# A nanobody against a Paracoccus sigma factor

The starting design is a nanobody (VHH) set against a largely helical surface of a sigma factor from Paracoccus sp. CPCC 101403. All structures and binding outcomes here come from prediction, not measurement.

Target: MDESVLACVPGLLKHARGFQLDEERAEDLVATTLTWAIDHVDQFDPRFGIENWLVFITDMLACEVLGKPTPAP

Starting design: QVQLQESGGGLEQAGDSLRLSCAASGLTVSDSSMGWFRQAPGKEREFVAYILYNRDRGYYTNSVKGRFTISRDNAKNTVYLQMNSLKPEDTAVYYCARNYDPPGIFNEEGYDYWGQGTQVTVSS

Backbone model:
């Protein structure tokens, strides 16, 4: 995970705040997203795109861990 | 006893729209994460779209983003794939499937139930 992933972090933080989380919790969600992505990088499909994949992971984790619906687009 | 049954496929012209349906029995669509895959002749089955259980947001492969929309109708226990602005490269057999393993949404192995498939053919 390198420059492409790091470039997504500001957008992921903005997205995570959409779950009505304080800054600490939003940062924790993004950190967990990145850890999960690294652990499952062999499952990444480039045709999906790295940013979309990280957003999906964030939504999945928020849904499973926090019990919250994904933010409306 | 779980069954997924796709319908709505057909022959279309480039630029047309088509809606595929995936009627489920033996499972509850609102409690299931679901995906659409497609397989063109001579190619491996590929991921198209995904919807998380109990949510309305869809996720898409880049080639269909902005053109295809996955949705569900919980009252009808059905998942849909609305396909707009069809292209000849969208020609494939389309399959719906239930995801059982969230890490594996892009690969067939992450899905435990599959429909029989419905053919979509797009002429230029």
């Amino acid at each position: 995970m390198d420059e492409s992933v790091l470039a997504c972090v500001p957008g992921l933080l903005k997205h995570a705040r959409g779950f009505q989380l304080d800054e600490e919790r939003a940062e924790d969600l993004v950190a967990t997203t990145l850890t999960w992505a690294i652990d499952h990088v062999d499952q990444f499909d480039p045709r999906f795109g790295i940013e979309n994949w990280l957003v999906f992971i964030t939504d999945m984790l928020a849904c499973e861990v926090l019990g919250k619906p994904t933010p409306a687009p | 006893q779980v069954q997924l049954q796709e319908s709505g496929g057909g022959l279309e012209q480039a630029g047309d729209s088509l809606r595929l349906s995936c009627a489920a029995s033996g499972l509850t669509v609102s409690d299931s994460s679901m995906g659409w895959f497609r397989q063109a002749p001579g190619k491996e089955r590929e991921f198209v779209a995904y919807i998380l259980y109990n949510r309305d947001r869809g996720y898409y492969t880049n080639s269909v983003k902005g053109r295809f929309t996955i949705s569900r109708d919980n009252a009808k226990n059905t998942v849909y794939l609305q396909m707009n602005s069809l292209k000849p490269e969208d020609t494939a057999v389309y399959y719906c499937a239930r995801n059982y393993d969230p890490p594996g949404i892009f690969n067939e192995e992450g899905y435990d139930y599959w429909g029989q498939g419905t053919q979509v053919t797009v002429s230029s």

Numbering runs sequentially along each chain, with no antibody scheme. The binder's CDR2 lies along the target helix bearing F56, D59 and C63, while CDR3 reaches target W36, H40 and the F44–F48 loop. Framework residues add polar contacts with target R47 and N52. Each variant is made from, and compared with, the working design, the best so far.

## The CDR3 tip

P103L/I105F changes two binder residues: P103 rests against target W36 and H40, and I105 against target F56. Predicted affinity falls sharply. No reliable pose emerges, perhaps because the larger side chains crowd the loop.

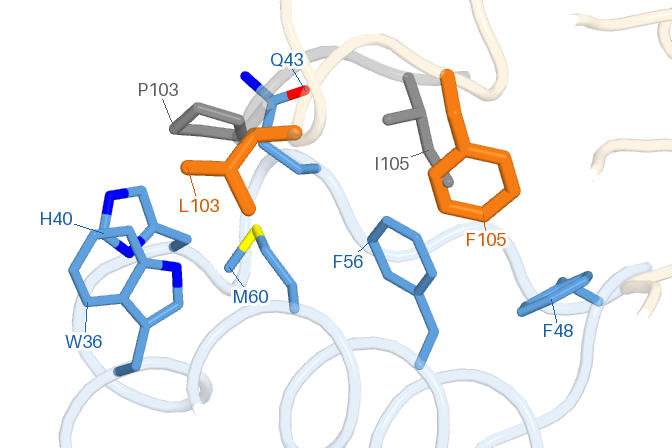
P103L/I105F near target W36, H40 and F56, with old side chains gray, new ones orange and target residues blue. Dashes in these pictures mark polar contacts in a single prediction; the text follows the consensus of the predictions, so the two can differ.

I105F alone puts a ring in place of the isoleucine on target F56. It appears to impair binding in the model, again without a dependable pose. The ring may not fit, and the steeper fall of the double mutant suggests that leucine at 103 carries its own cost.

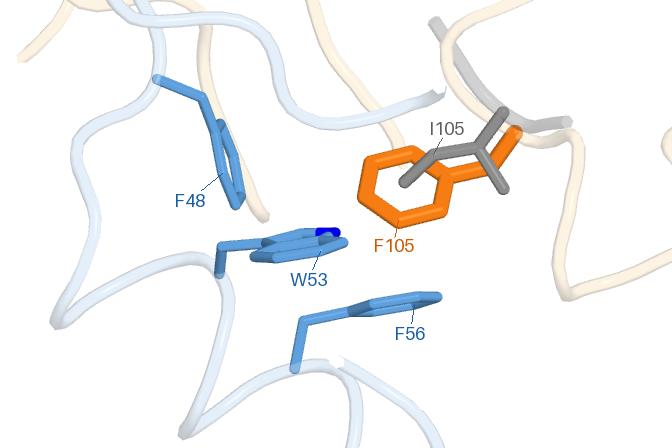
I105F beside target F48, W53 and F56.

## The CDR2 face

Y50W/R55F replaces Y50, which lies on target F56, and R55, which grazes target C63 and T70. The prediction is a setback. W50 still meets F56, and F55 settles against target D59, C63, T70 and P71, so the added contacts do not explain the loss.

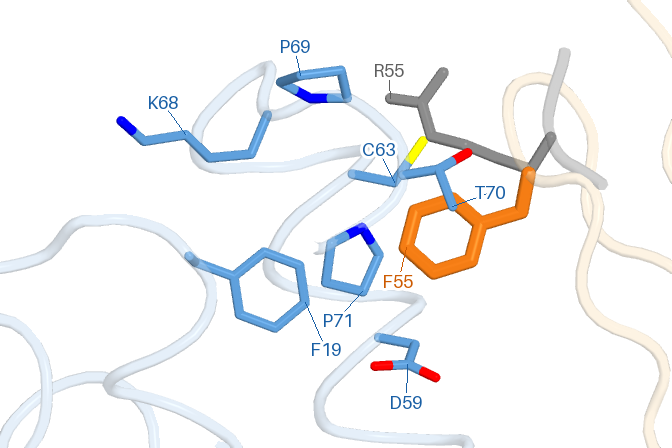
R55F among target D59, C63, T70 and P71.

L52K introduces a charge where leucine touches target F56 and D59. The resulting binder is expected to hold the target more loosely. K52 forms a salt bridge with target E64, but the leucine's packing disappears and binder Y53 leaves target C63. An exposed ion pair may be poor compensation.

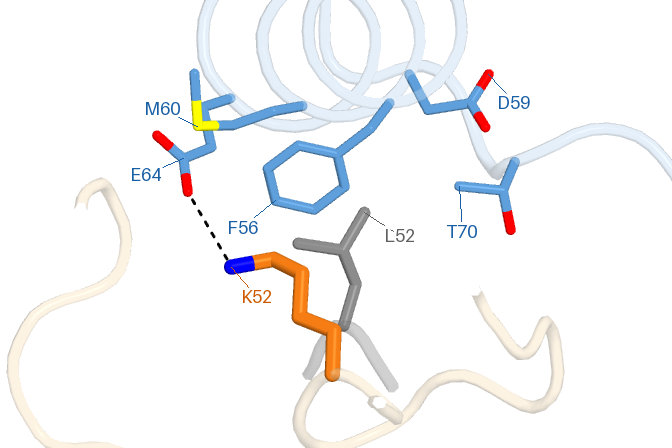
L52K near target F56, D59 and E64.

L52Q/Y59F changes the same leucine along with Y59, which contacts target F48 and F56 and hydrogen-bonds to target D59. The pair likely disfavors complex formation, as modelled. Q52 moves to target M60, while F59 keeps its packing and adds target V55 but lacks the hydrogen-bonding hydroxyl. Either mutation could be responsible.

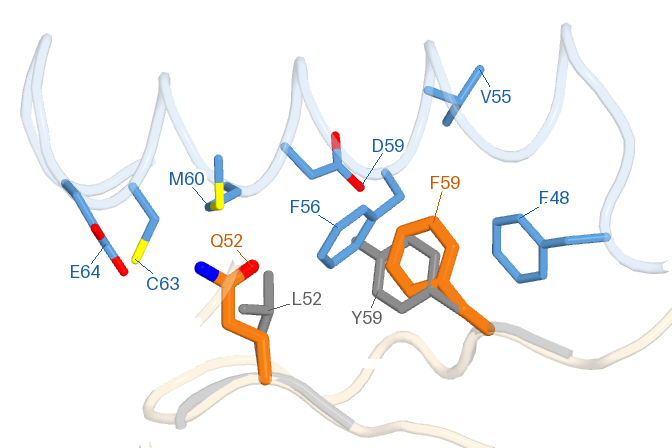
L52Q/Y59F with target F48, F56, D59 and M60.

Y50W/L52Y enlarges two binder residues that touch target F56. Predicted affinity stays about the same, and the variant is not kept. W50 holds F56, while Y52 shifts to target M60, C63 and E64, hydrogen-bonding to the last. Losses elsewhere, including binder Y53 on target C63, may cancel the gains.

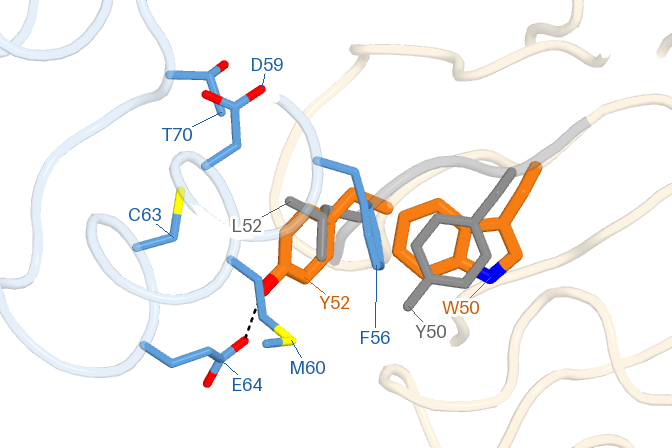
Y50W/L52Y with target F56, M60, C63 and E64.

Y50Q exchanges the ring on target F56 for a flexible amide. It appears to impair modelled binding severely, leaving no credible pose. Glutamine probably cannot supply the broad, flat surface that tyrosine or tryptophan offers a phenylalanine.

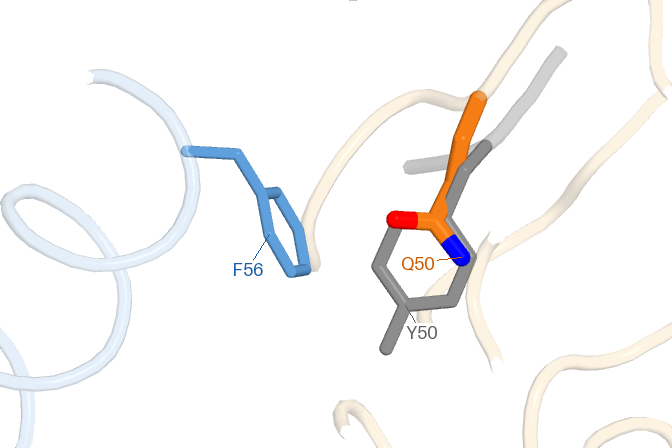
Y50Q beside target F56.

R55Q/Y59G alters the arginine skimming target C63 and T70 and removes the tyrosine spanning target F48, F56 and D59. This is likely a setback for predicted binding. Q55 makes only glancing contacts and G59 none that persist. The pose shifts, breaking the salt bridges from binder E46 to target R47 and binder R57 to target D59. The missing ring is a plausible cause, though it is not isolated.

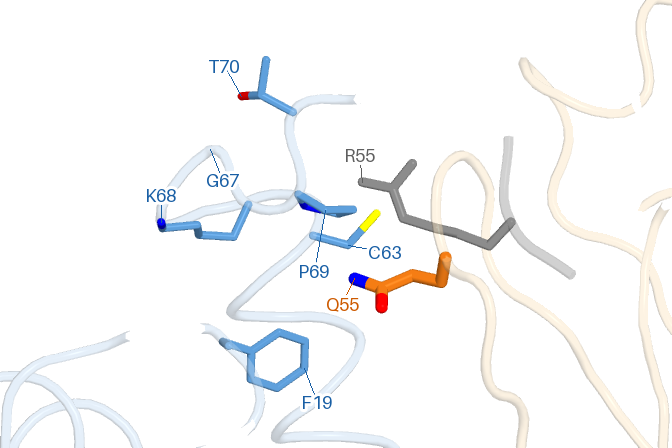
R55Q near target F19, C63, K68 and P69.

## Around the rim of the site

Y53W/I105W places tryptophans where Y53 meets target C63 and I105 meets target F56. With both present, the binder is expected to bind far more loosely. No pose is trustworthy. The result fits a size limit at 105, although W53 in the binder may contribute.

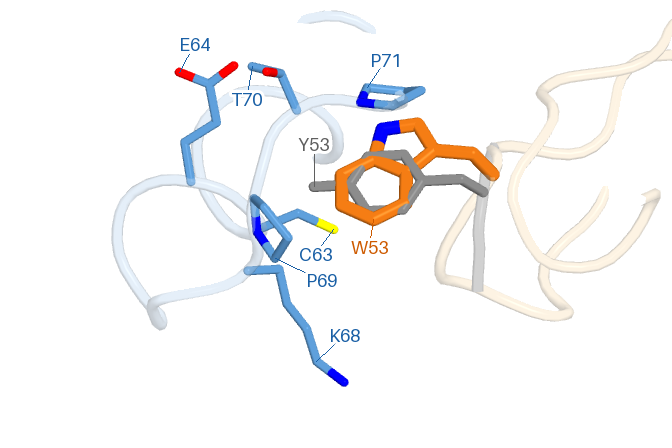
Y53W near target C63, E64 and P69.

F106A trims a ring nestled among target F44, D45, F48 and W53. In the prediction, it likely disfavors complex formation. The pose becomes uncertain, presumably because a methyl group cannot cover this largely aromatic patch.

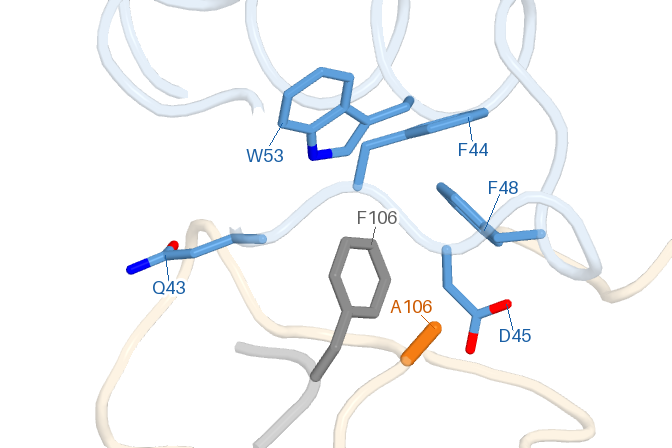
F106A with target F44, D45, F48 and W53.

P103A replaces the proline against target W36 and H40. Predicted affinity goes up, and this variant becomes the working design. Alanine keeps both contacts, although binder Y53 loses target C63. The contacts do not explain the gain; a small residue without proline's backbone constraint may let the loop settle better.

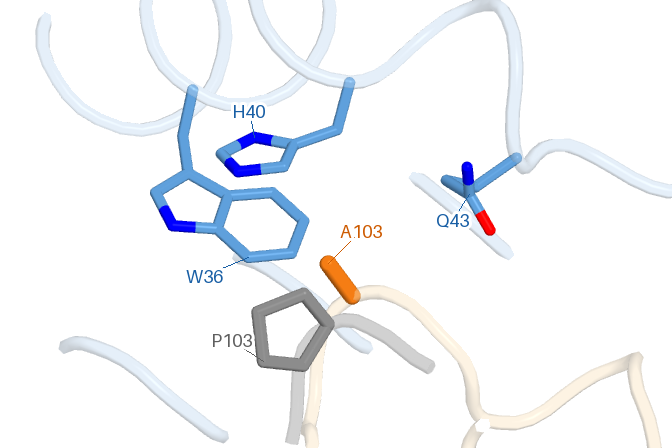
P103A beside target W36, H40 and Q43.

S32N/R55G changes S32 in CDR1, which has no lasting target contact, and R55, which now lies against target C63 and P69 and hydrogen-bonds to the backbone of target K68. The pair appears to improve modelled binding and joins P103A in the working design. N32 stays clear of the target and G55 only brushes target T70, but binder N54 gains contact with C63 and a backbone hydrogen bond to T70. Glycine may let CDR2 approach more closely, though neither mutation is tested alone.

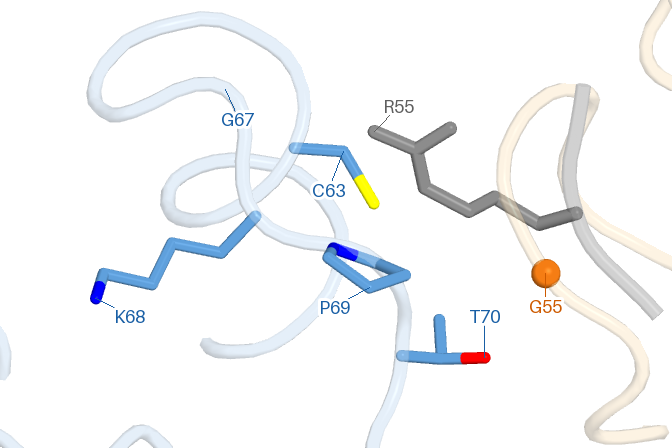
R55G near target C63, K68, P69 and T70.

## The aromatic patch and its neighbors

P102V/F106S replaces P102, on target M60, and F106, on target F44, D45, F48 and W53. The computed result is a setback. V102 retains M60, but S106 touches only D45. Lost hydrophobic packing is the likelier cause, in line with F106A.

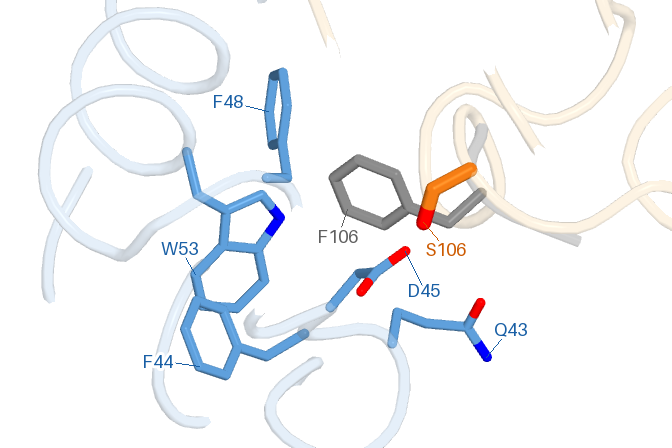
F106S with target F44, D45, F48 and W53.

Y50T substitutes a short, branched side chain for the ring on target F56. The binder is then predicted to bind much more loosely. T50 makes no stable contact, and binder F106 slides toward F56, abandoning target F44 and D45. The ring at 50 may therefore also help keep CDR3 in position.

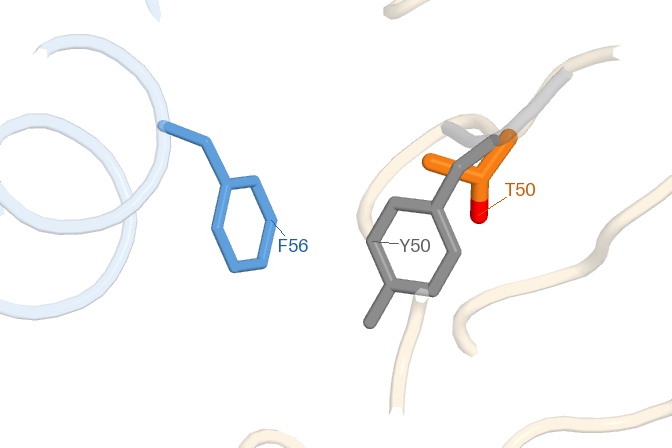
Y50T beside target F56.

G104D/F106L changes a glycine that skims target Q43 and the phenylalanine on the aromatic patch. It likely leaves modelled complex formation about unaffected, and is not retained. L106 keeps target F44, D45 and F48 but loses W53. D104 rests against Q43, and binder N107 hydrogen-bonds to that residue's backbone. Leucine may suffice, or these additions may mask its cost.

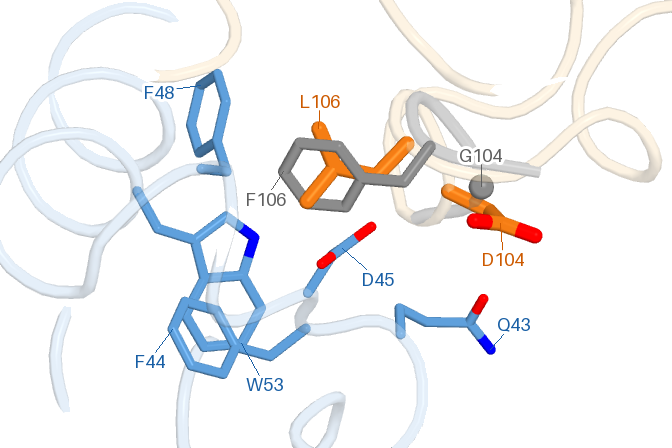
G104D/F106L with target Q43, F44, D45 and F48.

N54W/F106Y enlarges N54, which touches target C63 and P69 and shares a backbone hydrogen bond with target T70, and adds a hydroxyl to F106 on the aromatic patch. Predicted affinity drops steeply. W54 spreads across target F19, A62, C63, L66 and K68 but loses the T70 bond, while Y106 keeps its contacts and adds target Q43. A displaced CDR2 or a poorly accommodated hydroxyl could be responsible.

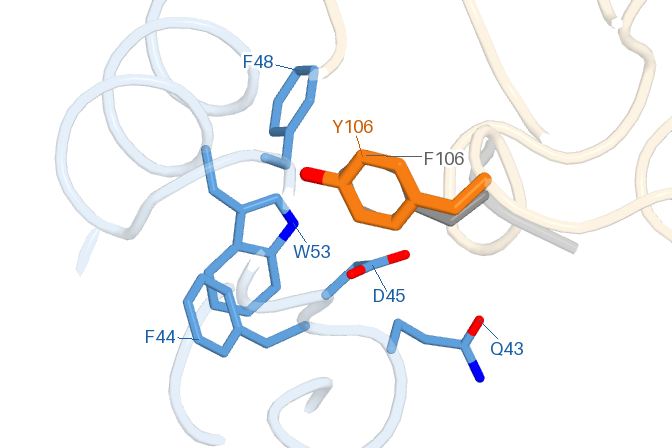
F106Y with target Q43, F44, F48 and W53.

## What the target asks of a binder

The best design is S32N/R55G/P103A. It is predicted to bind far better than the start, with moderate confidence in the modelled interface.

Final design: QVQLQESGGGLEQAGDSLRLSCAASGLTVSDNSMGWFRQAPGKEREFVAYILYNGDRGYYTNSVKGRFTISRDNAKNTVYLQMNSLKPEDTAVYYCARNYDPAGIFNEEGYDYWGQGTQVTVSS

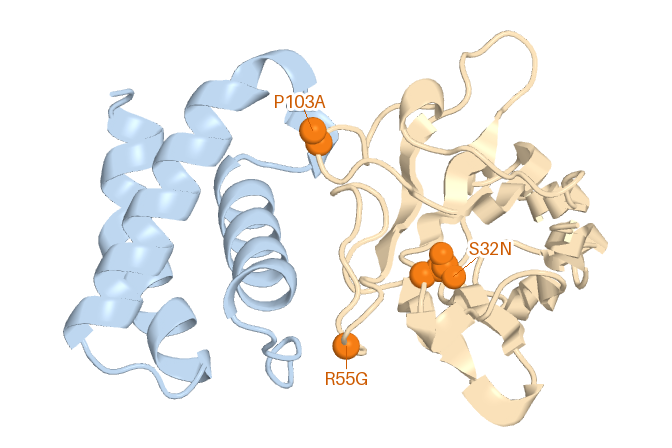
The final complex, with the target pale blue, the binder pale orange and side chains that differ from the start as orange spheres.

The predictions favor hydrophobic cover for target F48 and F56: an aromatic ring at binder position 50, isoleucine at 105, and a sizeable nonpolar residue at 106, where phenylalanine is best supported. Binder L52 and Y59 extend this surface, with the tyrosine also hydrogen-bonding to target D59. Salt bridges from binder E46 to target R47 and binder R57 to target D59 persist in the final model, though neither position is mutated.

At the edges, the predictions favor small residues: alanine at binder 103 against target W36 and H40, and glycine at 55, tested only with N32, beside the backbone bond from binder N54 to target T70. They argue against nonaromatic polar residues at 50, lysine at 52, larger rings at 105 and small side chains at 106. Added bulk can make more contacts without improving predicted binding.